The surface this binder covers, on an MPN domain-containing protein from Odoribacteraceae, is mostly the exposed side of a helix. Leucines and aromatic rings form a hydrophobic patch there, with polar and charged side chains around its rim. The binder is a helical miniprotein of 82 residues.

Target sequence: MKSFRPNEVKLIYPTVKQAEQVRLVSPYEAFEFALQFYDEDTIQHHITTKVILLSGNSAVLGVMTVSESAHTYDIVETKFILQAAILANAKSIIVVSNSPSGDLEPNDAEKDLKNQIKLAAYLFDIELADYLLINNEDYYSFADNKVL

Starting binder sequence: SEIERRLEDAMLDFIGAPPGSEEAKRYARKVAELFMAFLRENGLLDDPDAMSKDELLDALLRDKEEALYYVARWIRRARRRQ

Folding the sequences together gives this model.
């Protein structure tokens, strides 16, 4: 039986003034924002997958931790992501996973996760806006590489 | 709708099922059955672009991703009409 990892969602409610909204309109902005949710103790030691929930104008609605392991075929985690996105009224999401080794070339498991989440999100009229592989200095964007 | 919700749940279960397994076959059949009910409740059962139950089941077992995108497009189409 597969054990479940703790999930954390931090919602940024829409009552925040427009000037205080965090908007992510490029992969670089998404990388720098996402990096804030990793610390030096975790980013180089184990894989943590997080999801950024976005409004229709790319404003951040929340950030959630989905998994603290690299298991990419667990539909339970995908269902959880979609439930959170629907409840937050997100129009798009960005998936982020760190690479403890620093290697940013996507492997087959990461490609399969991208396809699974994109398909599941599409069902609910939610866009997978990007999937980022990050380390403490750089990122790989599936969107930038035109393979999203 | 309840049929739409059940169809979505079956699609997610099928997405997570190991390819070629008996589990996958069961979910594929459930998706095909619920898709026909979905088309009926939306007045789309006779639409010439809609696959029959058997055609969809064959597609789900042959090309999982493409068949699921097909079903998802019909669900999104129906939602936009609301």

At the outset, the binder's first helix lays Met11, Leu12 and Ile15 across the patch, which includes target Leu119, Ala120, Leu123 and Phe124. Its fourth helix surrounds target Tyr122 with Tyr69, Ala72 and Arg76. Every structure and binding outcome here is computed, and none is measured. Each trial makes substitutions in the baseline, the best binder so far.

Which way does predicted binding move with glutamate 2 to aspartate and glutamate 65 to aspartate? It deteriorates. Binder position 2, in the first helix, has no lasting target contact either way. Position 65, in the fourth, trades a glancing touch on target Asn115 for one on Leu119. Elsewhere, binder Ile15 leaves target Ile75, and binder Arg79 loses its hydrogen bond to the backbone of target Leu123, so the cost may be indirect.

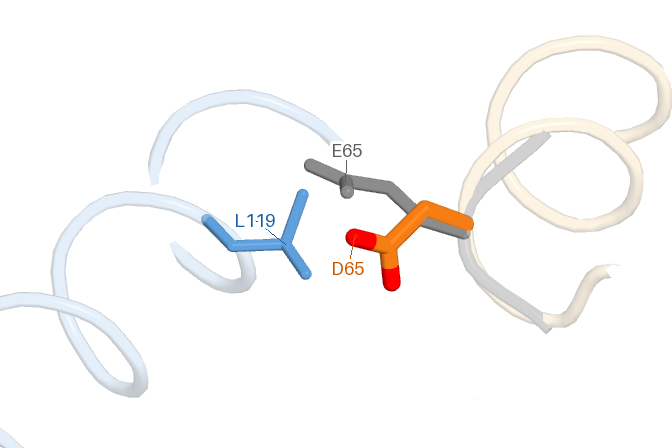
Glutamate 65 to aspartate near target Leu119, with the old side chain in gray overlaid on the new pose, the new one in orange and the target in blue. Each close-up shows one of several predicted models, with close polar atoms joined by dashes; some don't hold up in repeat predictions, and the text doesn't count them.

Would one anticipate weaker binding from arginine 76 to alanine? Yes, much weaker binding is predicted. Binder Arg76 lies against target Tyr122, hydrogen-bonds to it and forms a salt bridge with target Asp125. Alanine has neither the reach nor the charge for that work, and the variant cannot be placed reliably on the target.

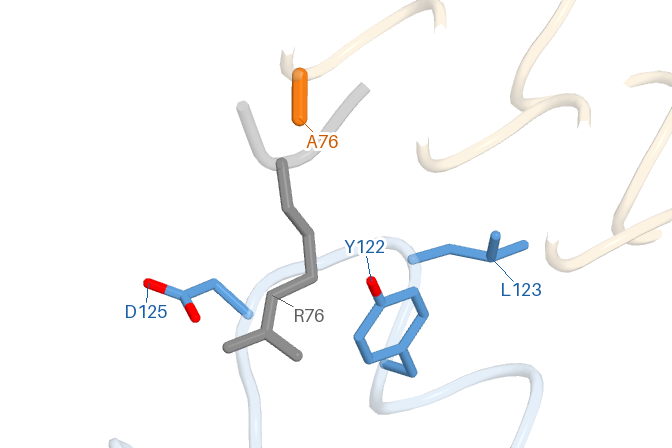
Arginine 76 to alanine, with target Tyr122, Leu123 and Asp125.

Do aspartate 9 to leucine, glycine 16 to alanine and lysine 53 to proline leave binding unchanged? No, predicted binding goes down. Of the original residues, only Gly16 in the first helix even grazes the target, at Ile75. The variant's placement is too uncertain to read contacts from. Proline may disturb the binder's third helix, but its effect is not isolated.

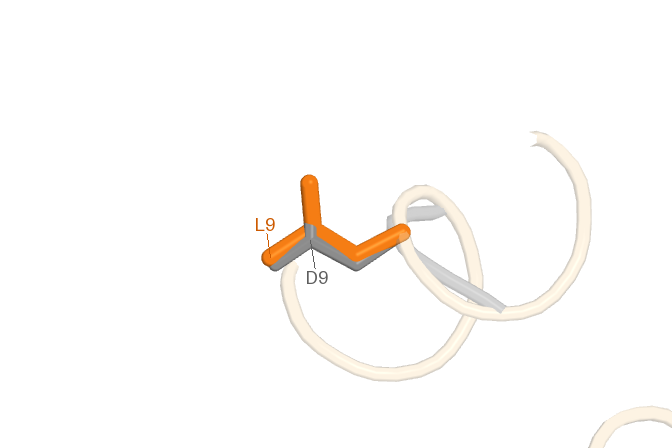
Aspartate 9 to leucine, overlaid on the earlier pose, with no target residue close enough to draw.

What happens to binding with isoleucine 75 to valine? It is predicted to go up, and this variant becomes the baseline. The binder's isoleucine, in the fourth helix, has no persistent target contact, whereas valine rests against target Leu123. Binder Arg76 also settles against target Asp125. The smaller hydrophobic side chain plausibly lets this helix seat more snugly.

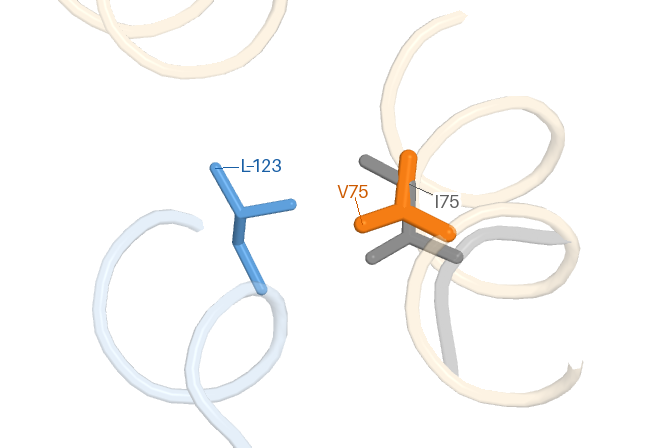
Isoleucine 75 to valine, with target Leu123.

Would phenylalanine 14 to leucine and lysine 30 to glutamate help or hurt the interaction? They help in the prediction, and both are kept. Neither position, in the first and second helices respectively, holds a target contact before or after. Yet binder Asp9 and Leu12 now meet target Ile75, and binder Met11 meets target Leu119, while contacts with target Phe124 and the salt bridge from binder Asp13 to target Lys79 disappear. The first helix seems to resettle, though neither substitution can take sole credit.

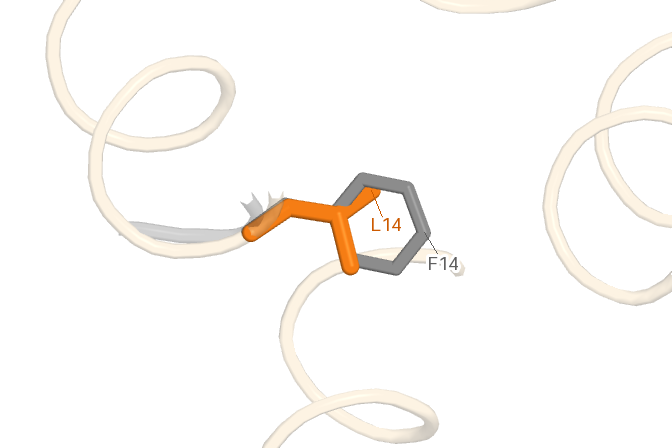
Phenylalanine 14 to leucine, overlaid on the new pose, with no target residue close enough to draw.

With tyrosine 69 to phenylalanine, would the binder lose grip? Yes, its modelled grip loosens greatly. The ring still lies against target Leu119 and Tyr122, but without the hydroxyl it cannot hydrogen-bond to the Leu119 backbone. Binder Asp9 and Leu12 also lose target Ile75, suggesting that this bond helps position the whole binder.

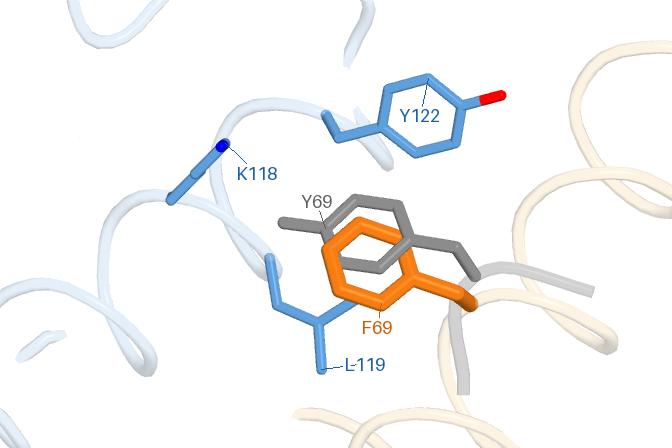
Tyrosine 69 to phenylalanine, with target Lys118, Leu119 and Tyr122.

In which direction do methionine 11 to alanine and glutamate 30 to lysine move binding? Predicted binding stays about the same, and the baseline stands. Binder Met11 leans on target Leu119, whereas alanine only brushes Leu123, and binder position 30 remains out of contact. Binder Leu12 moves from target Ile75 to Lys79 and Phe124, which may compensate.

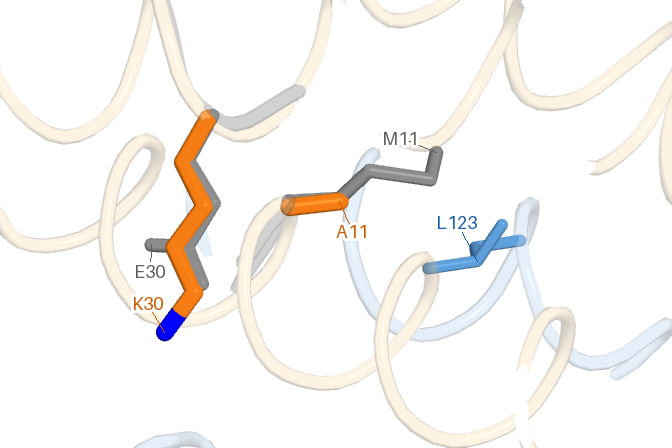
Methionine 11 to alanine and glutamate 30 to lysine, with target Leu123.

Should we expect poorer binding from glutamate 8 to tryptophan and tyrosine 69 to isoleucine? Yes, far poorer binding is expected. In the first helix, tryptophan covers target Leu123 and Phe124, where glutamate only skims Leu123. Binder Ile69 keeps target Tyr122 but loses both the packing and the hydrogen bond at target Leu119, and the binder shifts. That loss may outweigh the added hydrophobic contact, or tryptophan may itself be disruptive.

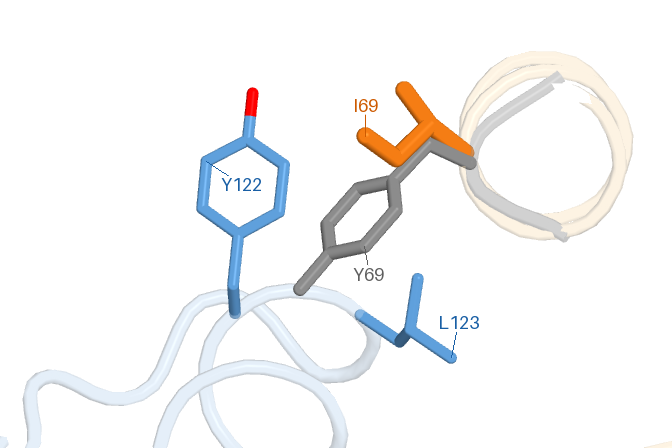
Tyrosine 69 to isoleucine, with target Tyr122 and Leu123.

Is binding unchanged by leucine 12 to methionine and alanine 72 to glycine? No, computed binding falls sharply. Binder Leu12 nestles among target Ile75, Gln116, Leu119 and Ala120, with its backbone hydrogen-bonded to Gln116. Methionine exchanges Gln116 and Leu119 for target Thr78 and Lys79. Glycine, lacking alanine's methyl group, hardly reaches target Tyr122 and Leu123, and it also tends to destabilize helices. Either substitution could be responsible.

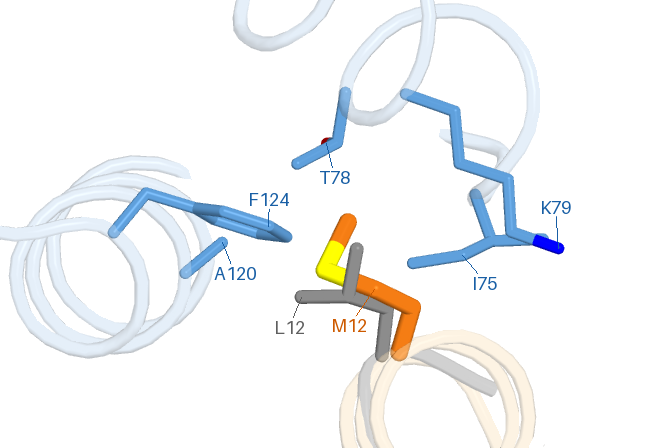
Leucine 12 to methionine, with target Ile75, Thr78, Lys79, Ala120 and Phe124.

What becomes of binding with alanine 72 to valine? It is predicted to go down. Valine touches the same target residues, Tyr122 and Leu123, but the binder's first helix trades contacts at target Ile75 and Leu119 for others at Lys79 and Phe124. The extra bulk may alter how the binder sits.

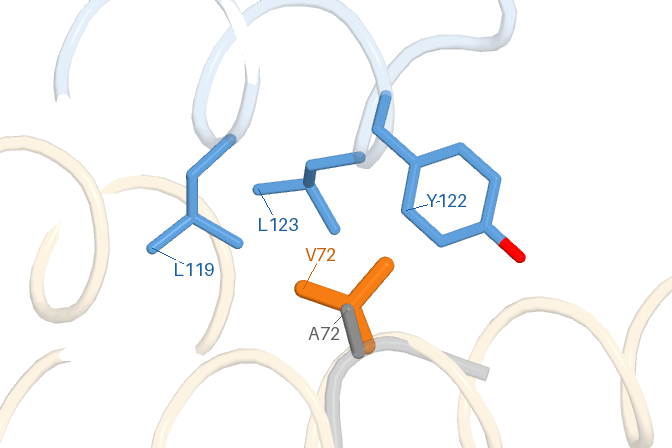
Alanine 72 to valine, with target Leu119, Tyr122 and Leu123.

Would aspartate 13 to tyrosine, serine 52 to aspartate and arginine 73 to aspartate help or hurt? They are predicted to help, and all three join the baseline. Binder Tyr13 offers target Ile75 a broader hydrophobic face than aspartate does. In the fourth helix, Asp73 keeps arginine's contact with target Tyr122 and adds a hydrogen bond. Binder position 52, in a loop, stays off the interface, while binder Pro18 gains contact with target Tyr73. Together these gains may outweigh a new repulsion between binder Arg5 and target Lys79.

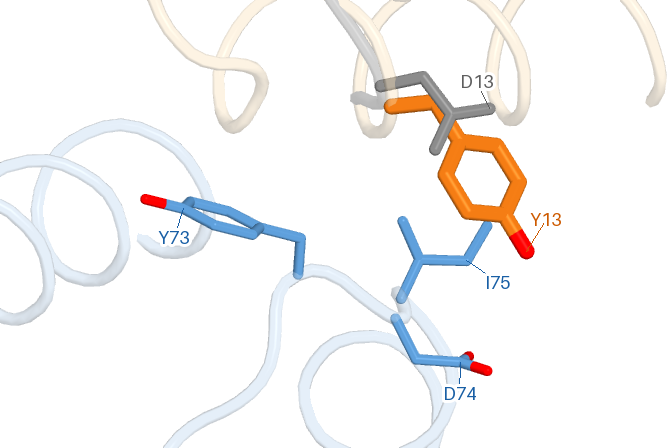
Aspartate 13 to tyrosine, with target Tyr73, Asp74 and Ile75.

Would glycine 16 to alanine and tyrosine 69 to methionine loosen the binder's grip? Yes, the predicted grip loosens. Alanine makes firmer contact with target Gln116 than glycine does, and methionine still touches target Leu119 and Tyr122. However, the tyrosine's hydrogen bond is missing again, as is the one from binder Leu12 to target Gln116. Packing alone apparently does not replace them.

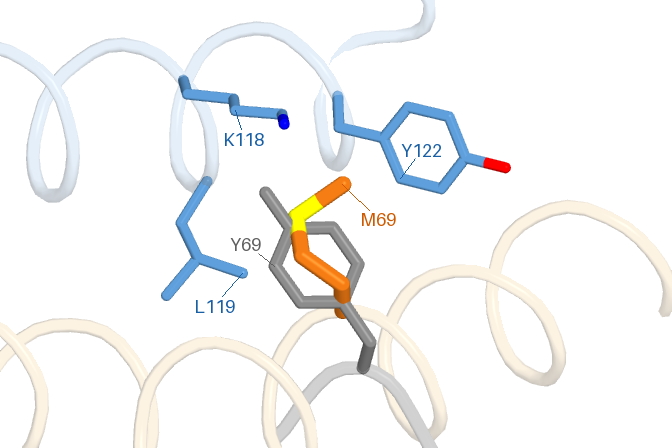
Tyrosine 69 to methionine, with target Lys118, Leu119 and Tyr122.

Which way does binding go with leucine 12 to threonine? Predicted binding deteriorates severely, and no dependable bound arrangement emerges. Threonine is shorter, more polar and less suited to helices, so it probably cannot fill leucine's place between target Ile75, Leu119 and Ala120.

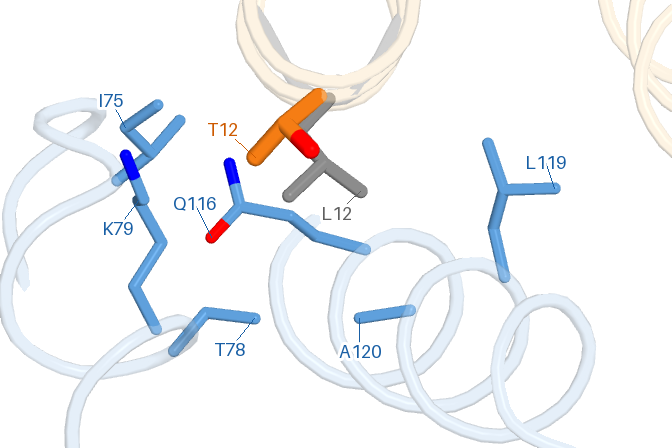
Leucine 12 to threonine, overlaid on the earlier pose, with target residues including Ile75, Gln116, Leu119 and Ala120.

Would one anticipate weaker binding from glutamate 8 to tyrosine, leucine 12 to valine and tyrosine 13 to phenylalanine? Yes, the predicted loss is large. Binder Tyr8 keeps target Leu123 and adds Ala120, but binder Val12 retains only target Gln116, and binder Phe13 lets go of target Ile75. A poorly filled leucine site would fit the threonine result, although the three effects cannot be separated.

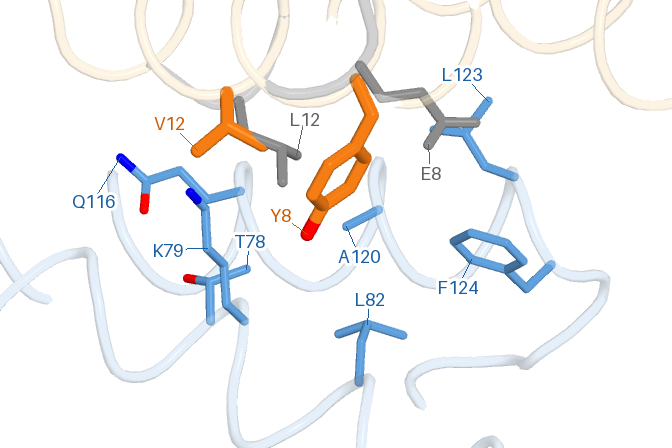
Leucine 12 to valine and glutamate 8 to tyrosine, with target residues including Gln116, Ala120 and Leu123.

Does valine 75 to serine leave binding as it is? No, modelled binding drops steeply. The small, polar serine loses valine's contact with target Leu123, and the first helix's contacts rearrange. Taken with the isoleucine comparison, this suggests that the position needs a hydrophobic side chain of modest size.

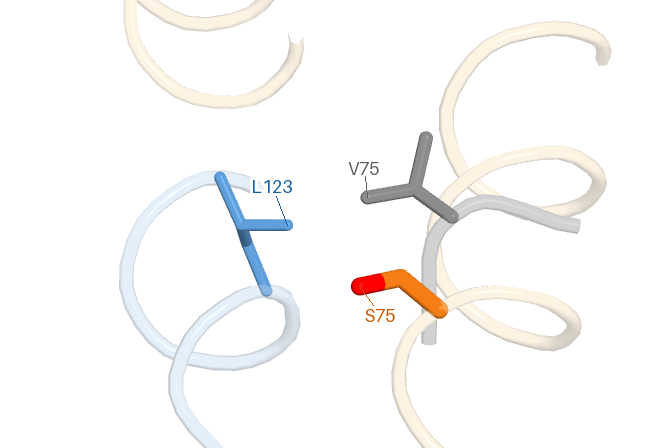
Valine 75 to serine, with target Leu123.

What happens to binding with glutamate 65 to lysine and arginine 80 to lysine? It is expected to fall a long way. Binder position 65 remains marginal, grazing target Asn115 and now Leu119. Binder Arg80, in the fourth helix, forms a salt bridge with target Asp125 that lysine does not keep. Arginine's longer reach and forked tip may matter, though the charge reversal at 65 could also contribute.

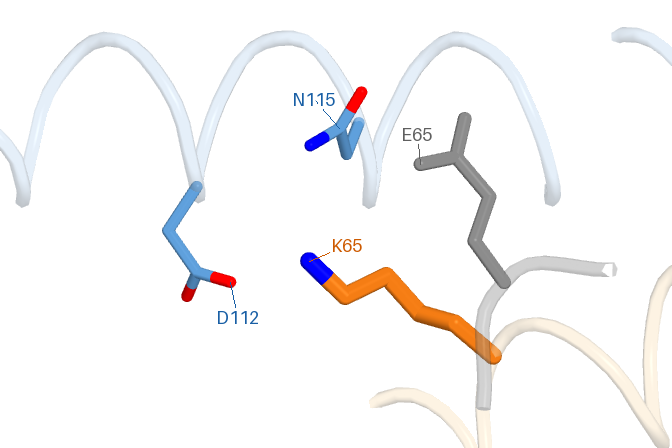
Glutamate 65 to lysine, with target Asp112 and Asn115.

The best design overall carries aspartate 13 to tyrosine, phenylalanine 14 to leucine, lysine 30 to glutamate, serine 52 to aspartate, arginine 73 to aspartate and isoleucine 75 to valine. It is predicted to bind far better than the starting binder, with a confidently modelled interface.

Final binder sequence: SEIERRLEDAMLYLIGAPPGSEEAKRYAREVAELFMAFLRENGLLDDPDAMDKDELLDALLRDKEEALYYVADWVRRARRRQ

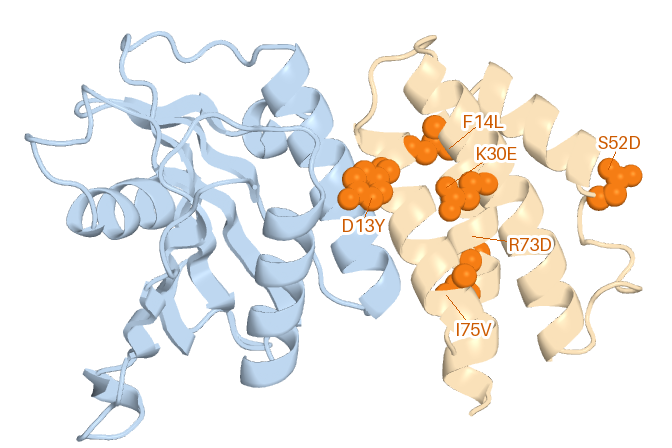
The final complex, with the target in pale blue, the binder in pale orange and the substituted side chains as orange spheres.

For this target, the predictions favor closely fitted hydrophobic side chains held in place by polar contacts. On the binder's first helix, that means leucine at 12, between target Ile75, Leu119 and Ala120. On the fourth, it means tyrosine at 69 to hydrogen-bond to the backbone of target Leu119, a small alanine at 72, valine at 75 against target Leu123, and arginine at 76 spanning target Tyr122 and Asp125. Binder Tyr13, Asp73 and Arg80 also look useful, though the evidence comes only from combined substitutions, while Met11 appears more negotiable.

The predictions disfavor removing the hydroxyl at binder position 69, adding bulk at 72, placing small polar residues at 12 or 75, and cutting back the arginine at 76. Around this patch, they reward the right size and hydrogen-bonding group, and even a close chemical relative can fall well short.